# A minibinder for a plasmid stabilization system protein

The target was a plasmid stabilization system protein from unclassified Planctomycetota, possibly a single domain of it.

Target sequence: MSELRLTDRALADLDEIARRSVREWSSRVAGEYLDDLNAALGRLEENPGLLRGHSDYSGRLQFYGVREHVLVCDVFDGRIFILTVWHGAMDIVGRLEKLEPQLVQEAELMARKLEKPL

Starting binder: LKEEFLRELDELQRKTDRKYDAIKEKHRKDIKTGKGRRRFLKDARSLHDEFQKEYGKLVKKYRKLEKEANQ

Folding the sequences together gives this model.
């Protein structure tokens, strides 16, 4: 069982998705997405081996699909860090070329706070 | 009737938005952890269920009113 953590950026991404869903909550799809996300987090905590690579990407980040979105993750210090959540239609490789250092830095800063919370 | 339905729907959505913000505050301390986030998601799912129930009542109300107006 691995500890799972979400960065501030990942929380903001999920909140944006969820608020859009609240405004359209006449649709049952929003409830299904909440269930699928909950199940995905549980599965990843039990088995980090479910994380996958991405074609044409050779870095260390790993990915997990939930409906039409992709969880962008990094694994270190015995934890799964969810760094951001992107729509699956996005150019993931092009985005990572620009953002990967910042995403990793955000996770590393979070990990340092977990070691010495004050 | 249509304008009244949309007004009541907007009121329901605004009420639900306030409850969603309250759930976020309830879980503020641990929402970044997998366990805390999953508990938040369960509360958000329950809120969605509550909205669906109230939305269903609203639809039934205005469906009945439309039948009466079209007699």
């Amino acid at each position: 069982m691995s500890e799972l953590r979400l960065t501030d950026r990942a929380l903001a991404d999920l909140d944006e998705i969820a608020r859009r869903s609240v405004r359209e909550w006449s649709s049952r799809v929003a409830g299904e997405y909440l269930d699928d996300l909950n199940a995905a987090l549980g599965r990843l905590e039990e088995n980090p081996g479910l994380l996958r690579g991405h074609s044409d990407y050779s870095g260390r980040l790993q990915f997990y699909g939930v409906r039409e979105h992709v969880l962008v993750c990094d694994v270190f210090d015995g934890r799964i860090f969810i760094l951001t959540v992107w729509h699956g239609a996005m150019d993931i490789v092009g985005r990572l070329e620009k953002l990967e250092p910042q995403l990793v830095q955000e996770a590393e800063l979070m990990a340092r706070k977990l070691e010495k919370p004050l | 009737l249509k304008e009244e339905f949309l007004r009541e729907l907007d009121e329901l959505q605004r009420k639900t938005d306030r409850k969603y913000d309250a759930i976020k505050e309830k879980h503020r301390k641990d929402i970044k952890t997998g366990k805390g986030r999953r508990r938040f998601l369960k509360d958000a799912r329950s809120l969605h269920d509550e909205f669906q129930k109230e939305y269903g009542k609203l639809v039934k109300k205005y469906r009945k009113l439309e039948k009466e107006a079209n007699q």

Every structure and effect here is computational: a prediction, not an assay, decided each outcome.

## Around the binder's loop and second helix

We began with p.Lys35Glu, in the binder's second helix, where the lysine only grazed target Glu45. The variant's predicted binding underperformed the starting sequence, which remained our working design. The new glutamate put one negative charge beside another, and binder Arg38 lost hydrogen bonds to target Asn38. Repulsion was the likely cause.

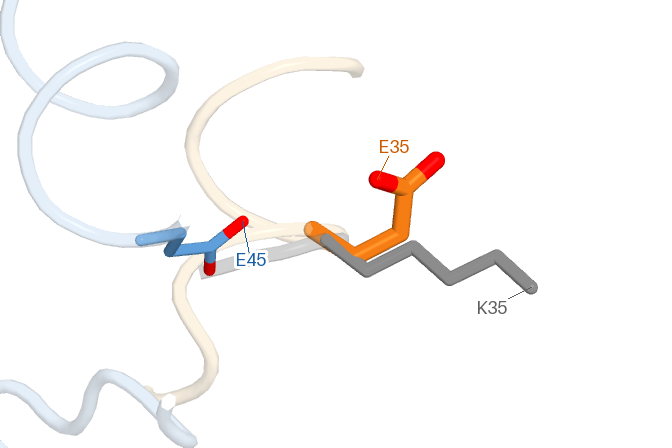
The p.Lys35Glu swap beside target Glu45, with the old side chain gray, the new one orange and target residues blue, as in all the close-ups. These views use one predicted model apiece and draw its polar contacts as dashes; the text counts only contacts that most of the models share.

In the binder's loop, p.Ile31Leu replaced an isoleucine resting against target Leu11. Relative to the working design, the modelled interaction was neither stronger nor weaker, so isoleucine stayed. Leucine only brushed target Leu6 and Leu11, which suggested that a snug fit here was not essential.

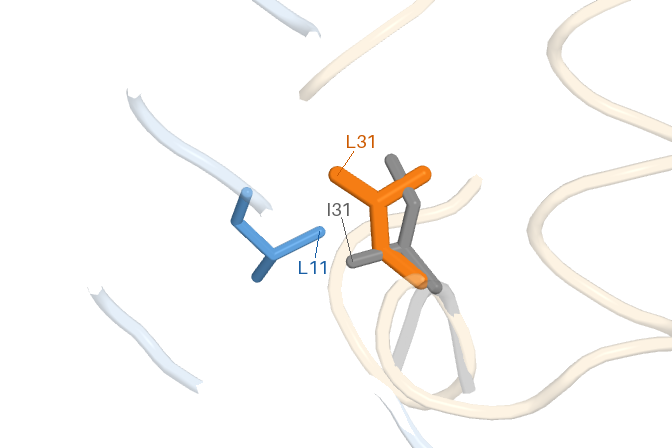
The p.Ile31Leu swap with target Leu11.

Back on the second helix, p.Leu41Tyr changed a leucine lying against target Leu37 and Asn38. The predicted interaction was essentially unaffected, and the swap was not kept. Tyrosine reached target Leu34 and Leu41 as well, but binder Tyr20 lost touch with target Val22. Gains and losses may have cancelled.

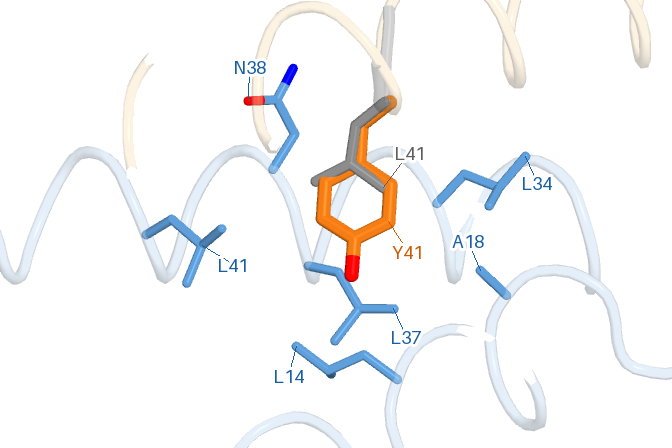
The p.Leu41Tyr swap among target Leu14, Ala18, Leu34, Leu37, Asn38 and Leu41.

One turn along came p.Arg45Asn. This arginine lay across target Gly31 and Asp35, hydrogen-bonding to the backbone of the first and forming a salt bridge with the second. In computed binding, the swap made the binder inferior to the working design. Asparagine touched target Leu34 and hydrogen-bonded to Asp35, but a short, neutral side chain apparently could not replace arginine's reach and charge.

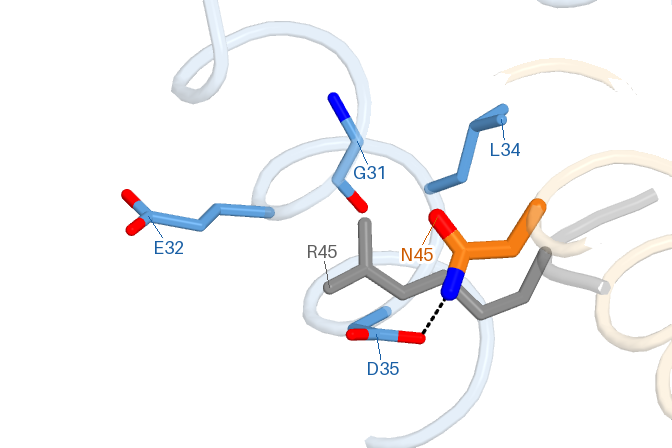
The p.Arg45Asn swap with target Gly31, Glu32, Leu34 and Asp35.

## Positions on both helices

With p.Phe51Met, we came to a second-helix phenylalanine that sat against target Trp25. Introduced into this binder, the swap improved predicted binding, and the variant became the working design. Methionine kept the tryptophan contact, and the binder's first helix joined in: Leu12 met target Trp25, Thr16 hydrogen-bonded to it, and Gln13 reached target Arg23. Perhaps a flexible side chain let the tryptophan settle between the helices better than a rigid ring had.

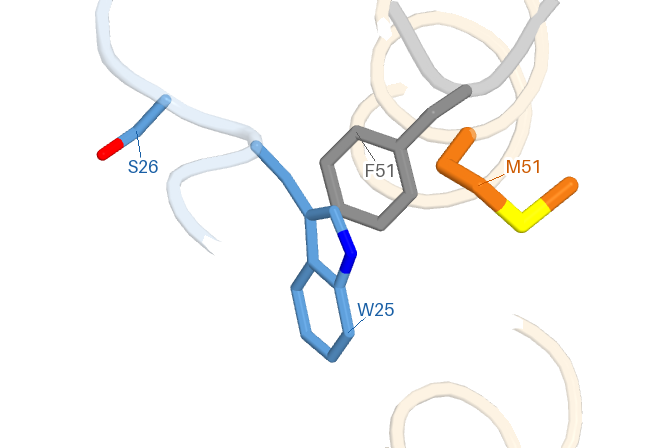
The p.Phe51Met swap with target Trp25 and Ser26.

On the first helix, p.Arg14Lys altered an arginine with no lasting contact with the target. The variant's predicted binding paralleled the working design, and we stayed with arginine. Lysine found no partner either, so trading positive charges away from the interface probably mattered little.

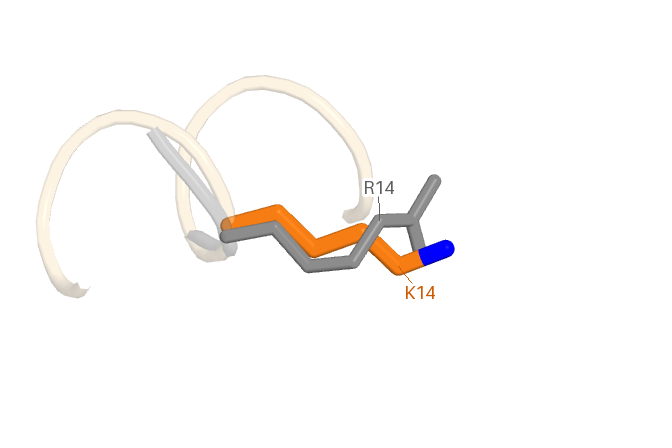
The p.Arg14Lys swap, with no target residue near enough to draw.

We returned to the lysine skimming target Glu45 with p.Lys35Arg. The computed interaction came out neither stronger nor weaker than the working design's. Arginine preserved the charge and the same glancing contact, apparently adding nothing, and was not adopted.

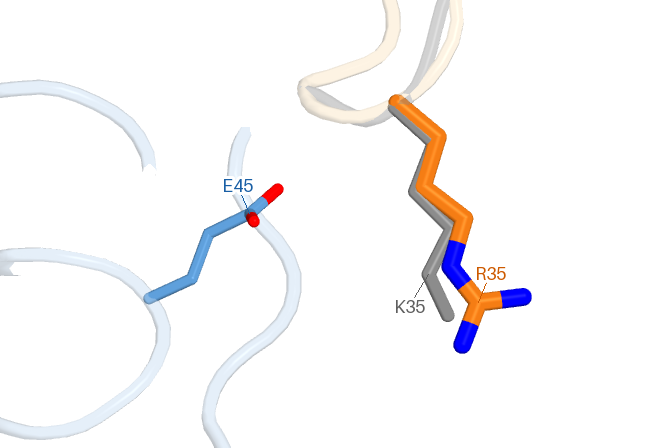
The p.Lys35Arg swap beside target Glu45.

The swap p.Lys35Pro removed that same lysine's charge altogether. The modelled interaction was again unaffected, and lysine remained. Proline also just grazed target Glu45, and its ring was probably tolerated because helices accept proline near their start. Together, the three variants suggested that this position needed no positive charge but disfavored a negative one.

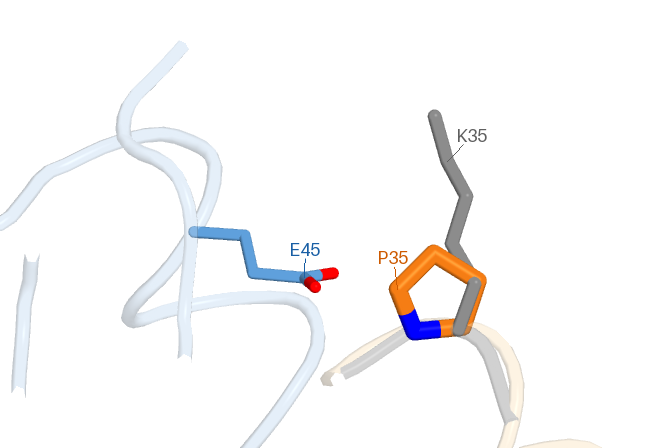
The p.Lys35Pro swap beside target Glu45.

## The binder's first helix

Next was p.Lys24Met. The lysine leaned on target Asp15 and formed a salt bridge with it, while also lying near the positive target Arg19. In terms of predicted binding, the swap made the binder superior, and it joined Met51 in the working design. Methionine still lay against Asp15; elsewhere, binder Lys32 gained contact with target Leu6, and binder Arg37 hydrogen-bonded to target Asn38. Relieving the repulsion from Arg19 may have been worth more than the salt bridge.

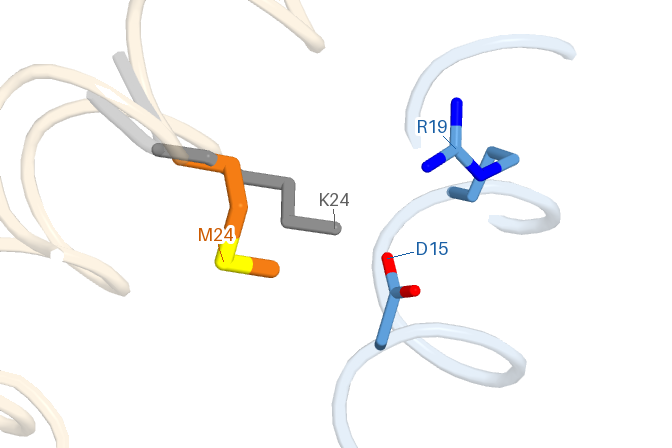
The p.Lys24Met swap with target Asp15 and Arg19.

Nearby, p.Asp21Val replaced an aspartate that formed a salt bridge with target Arg19. The swap impaired predicted binding and was dropped. Valine made no steady contact with the target, so the arginine's loss of an acidic partner was the likely explanation.

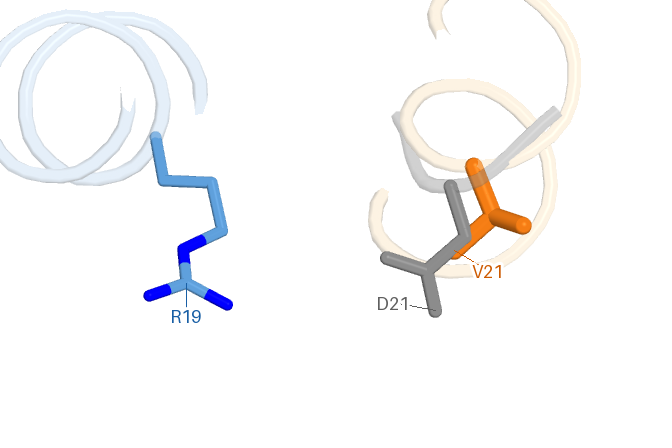
The p.Asp21Val swap with target Arg19.

Then came p.Thr16Gly, at the threonine that touched target Val22 and hydrogen-bonded to target Trp25. This variant's modelled binding fell far below the working design's. Glycine held neither contact, and binder Met24 and Arg37 lost their links to target Asp15 and Asn38. Removing the side chain presumably left a gap, and glycine may also have loosened the helix.

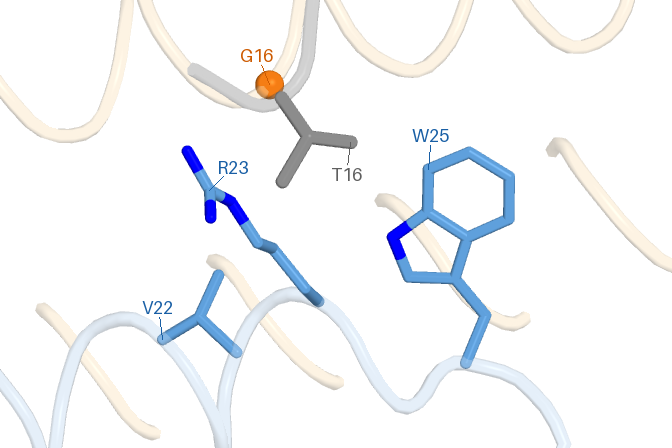
The p.Thr16Gly swap with target Val22, Arg23 and Trp25.

Next door, p.Asp17Arg reversed the charge of an aspartate in a salt bridge with target Arg23. Relative to the working design, the predicted interaction was much weaker. The new arginine found no stable partner. It had probably both broken the ionic pair and brought positive charge to a face already carrying target Arg19 and Arg23.

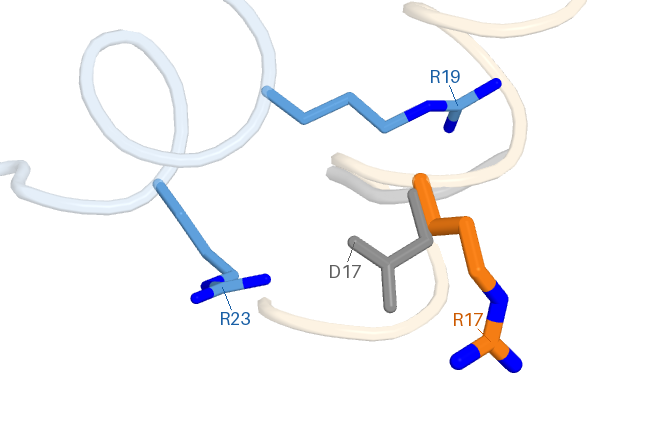
The p.Asp17Arg swap with target Arg19 and Arg23.

## Along the two helices

On the second helix, p.Gln52Asn shortened a glutamine that by now rested on target Trp25 and hydrogen-bonded to its backbone. The computed interaction suffered, so glutamine stayed. Asparagine bonded to the backbone of target Ser26 instead and no longer lay against the tryptophan. One methylene less was apparently too short for both jobs.

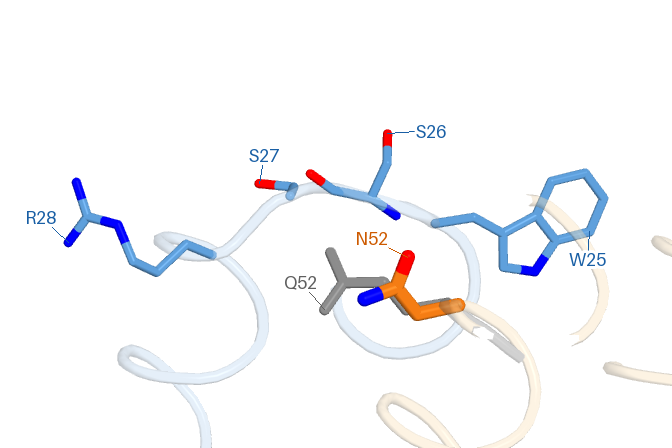
The p.Gln52Asn swap with target Trp25, Ser26, Ser27 and Arg28.

The swap p.Tyr20Met removed a first-helix ring that covered target Ala18, Arg19 and Val22 and hydrogen-bonded to both the side chain and backbone of target Asp15. For predicted binding, the result was inferior to the working design. Methionine retained only Ala18 and Arg19, and binder Phe40 lost target Leu14. The site seemed to need tyrosine's breadth, its hydroxyl, or both.

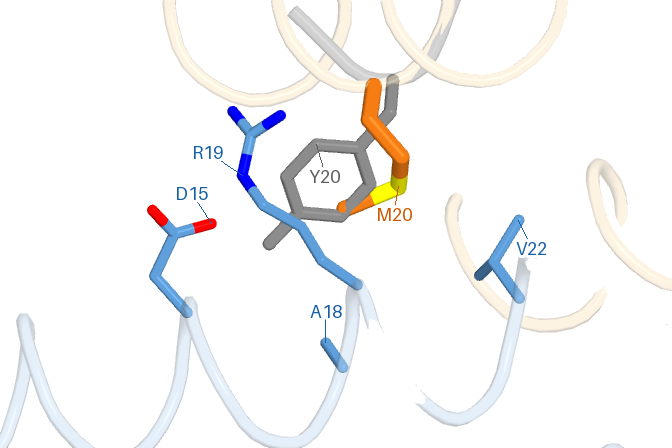
The p.Tyr20Met swap with target Asp15, Ala18, Arg19 and Val22.

In p.Arg38Tyr, the outgoing second-helix arginine had a salt bridge to target Glu45 and a hydrogen bond from its own backbone to target Asn38. The swap impaired modelled binding. Tyrosine lay against target Leu4 and Leu41 and hydrogen-bonded to Glu45, but binder Lys32 lost its backbone pairing with target Leu6. The new packing probably could not repay the lost charge pair and the disturbed loop.

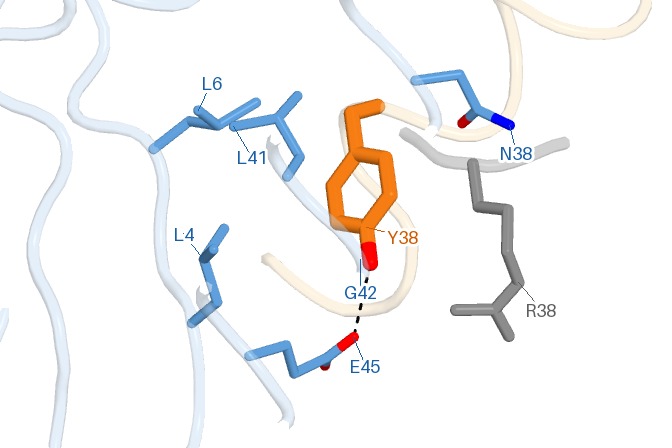
The p.Arg38Tyr swap, with the old binder laid onto the new pose, among target Leu4, Leu6, Asn38, Leu41, Gly42 and Glu45.

On the first helix, p.Gln13Glu put a charge on a residue that sat against target Trp25. Predicted binding paralleled the working design, and glutamine was retained. Glutamate kept the tryptophan contact and added a salt bridge to target Arg23. That arginine already had binder Asp17 as a partner, so a second acid may have had little to offer.

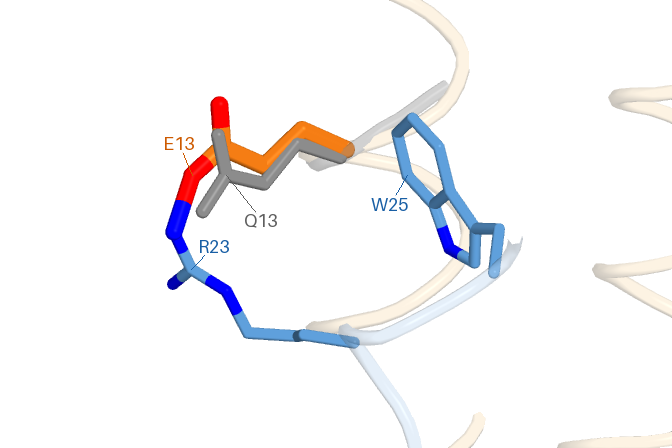
The p.Gln13Glu swap with target Arg23 and Trp25.

## The loop and the early turns of the second helix

The loop swap p.Lys32Tyr changed a well-connected lysine. It paired backbone to backbone with target Leu6, touched target Leu6, Asp8, Leu11 and Met110, and formed a salt bridge with Asp8. The predicted interaction became weaker than the working design's. Tyrosine preserved the backbone pairing and most of the packing, but offered Asp8 only a hydrogen bond, which suggested that the charge mattered.

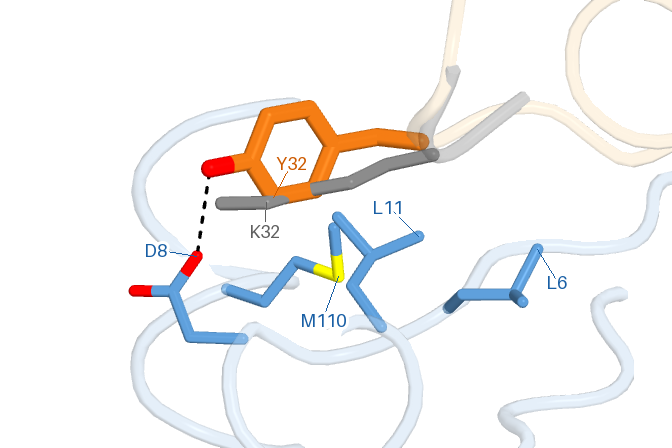
The p.Lys32Tyr swap with target Leu6, Asp8, Leu11 and Met110.

With p.Phe40Leu, the binder gave up a ring that rested on target Leu14 and Ala18. The modelled interaction suffered, and the swap was discarded. Leucine made no steady contact with the target. Although still hydrophobic, it was probably too short to reach that patch.

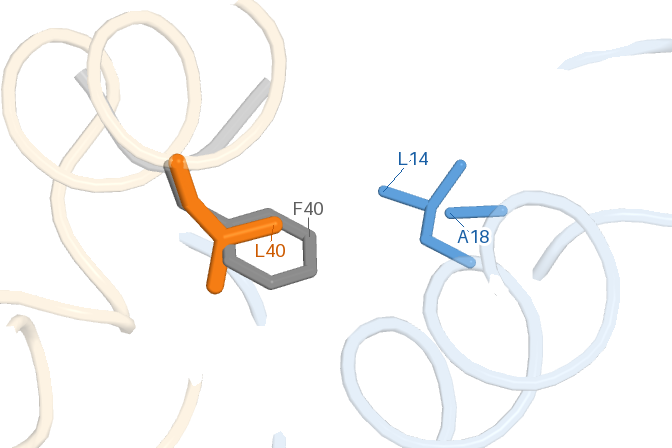
The p.Phe40Leu swap with target Leu14 and Ala18.

At the start of the second helix, p.Gly34Tyr replaced a glycine whose backbone hydrogen-bonded to that of target Leu4. In computed binding, this binder was inferior to the working design. Tyrosine leaned on target Glu45, the backbone bond disappeared, and binder Arg38 lost its salt bridge to Glu45. The bulky ring likely kept the two backbones apart.

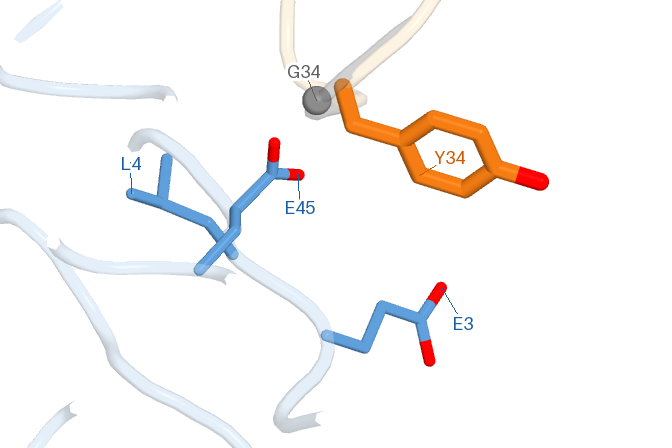
The p.Gly34Tyr swap with target Glu3, Leu4 and Glu45.

## What the target wants

The best design overall was p.Lys24Met/p.Phe51Met. Its predicted binding was far better than the starting binder's, and its interface was modelled with confidence.

Final sequence: LKEEFLRELDELQRKTDRKYDAIMEKHRKDIKTGKGRRRFLKDARSLHDEMQKEYGKLVKKYRKLEKEANQ

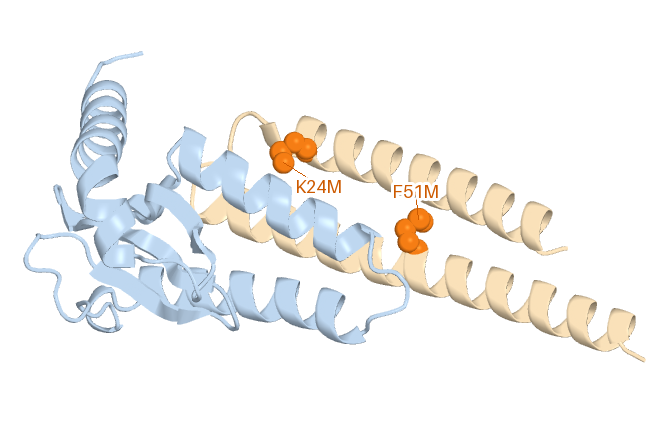
The whole final complex, with the target pale blue, the binder pale orange and the side chains changed by p.Lys24Met/p.Phe51Met as orange spheres.

The predictions favored, first, a close fit around target Val22 and Trp25. That meant a small hydrogen-bonding threonine at binder position 16, a flexible methionine at 51 and glutamine's full length at 52. Along the adjoining target helix, they favored aromatic rings: binder Tyr20 over Ala18 and Arg19, and binder Phe40 over Leu14 and Ala18.

They also favored matching local charge. Target Arg23 and Arg19 were best met by binder Asp17 and Asp21, with a neutral methionine at 24. Target Asp8, Glu45 and Asp35 were best met by the long, positive binder Lys32, Arg38 and Arg45, respectively. At the target's strand, they favored backbone pairing through binder Lys32 and Gly34.

Binder positions 13, 14, 31 and 41 tolerated the swaps tried, though added contacts did not by themselves raise predicted binding. The predictions argued against an acid at binder position 35, bulk at 34, and shorter side chains at 40, 45 and 52. Most strongly, they argued against glycine at 16 and a positive charge at 17.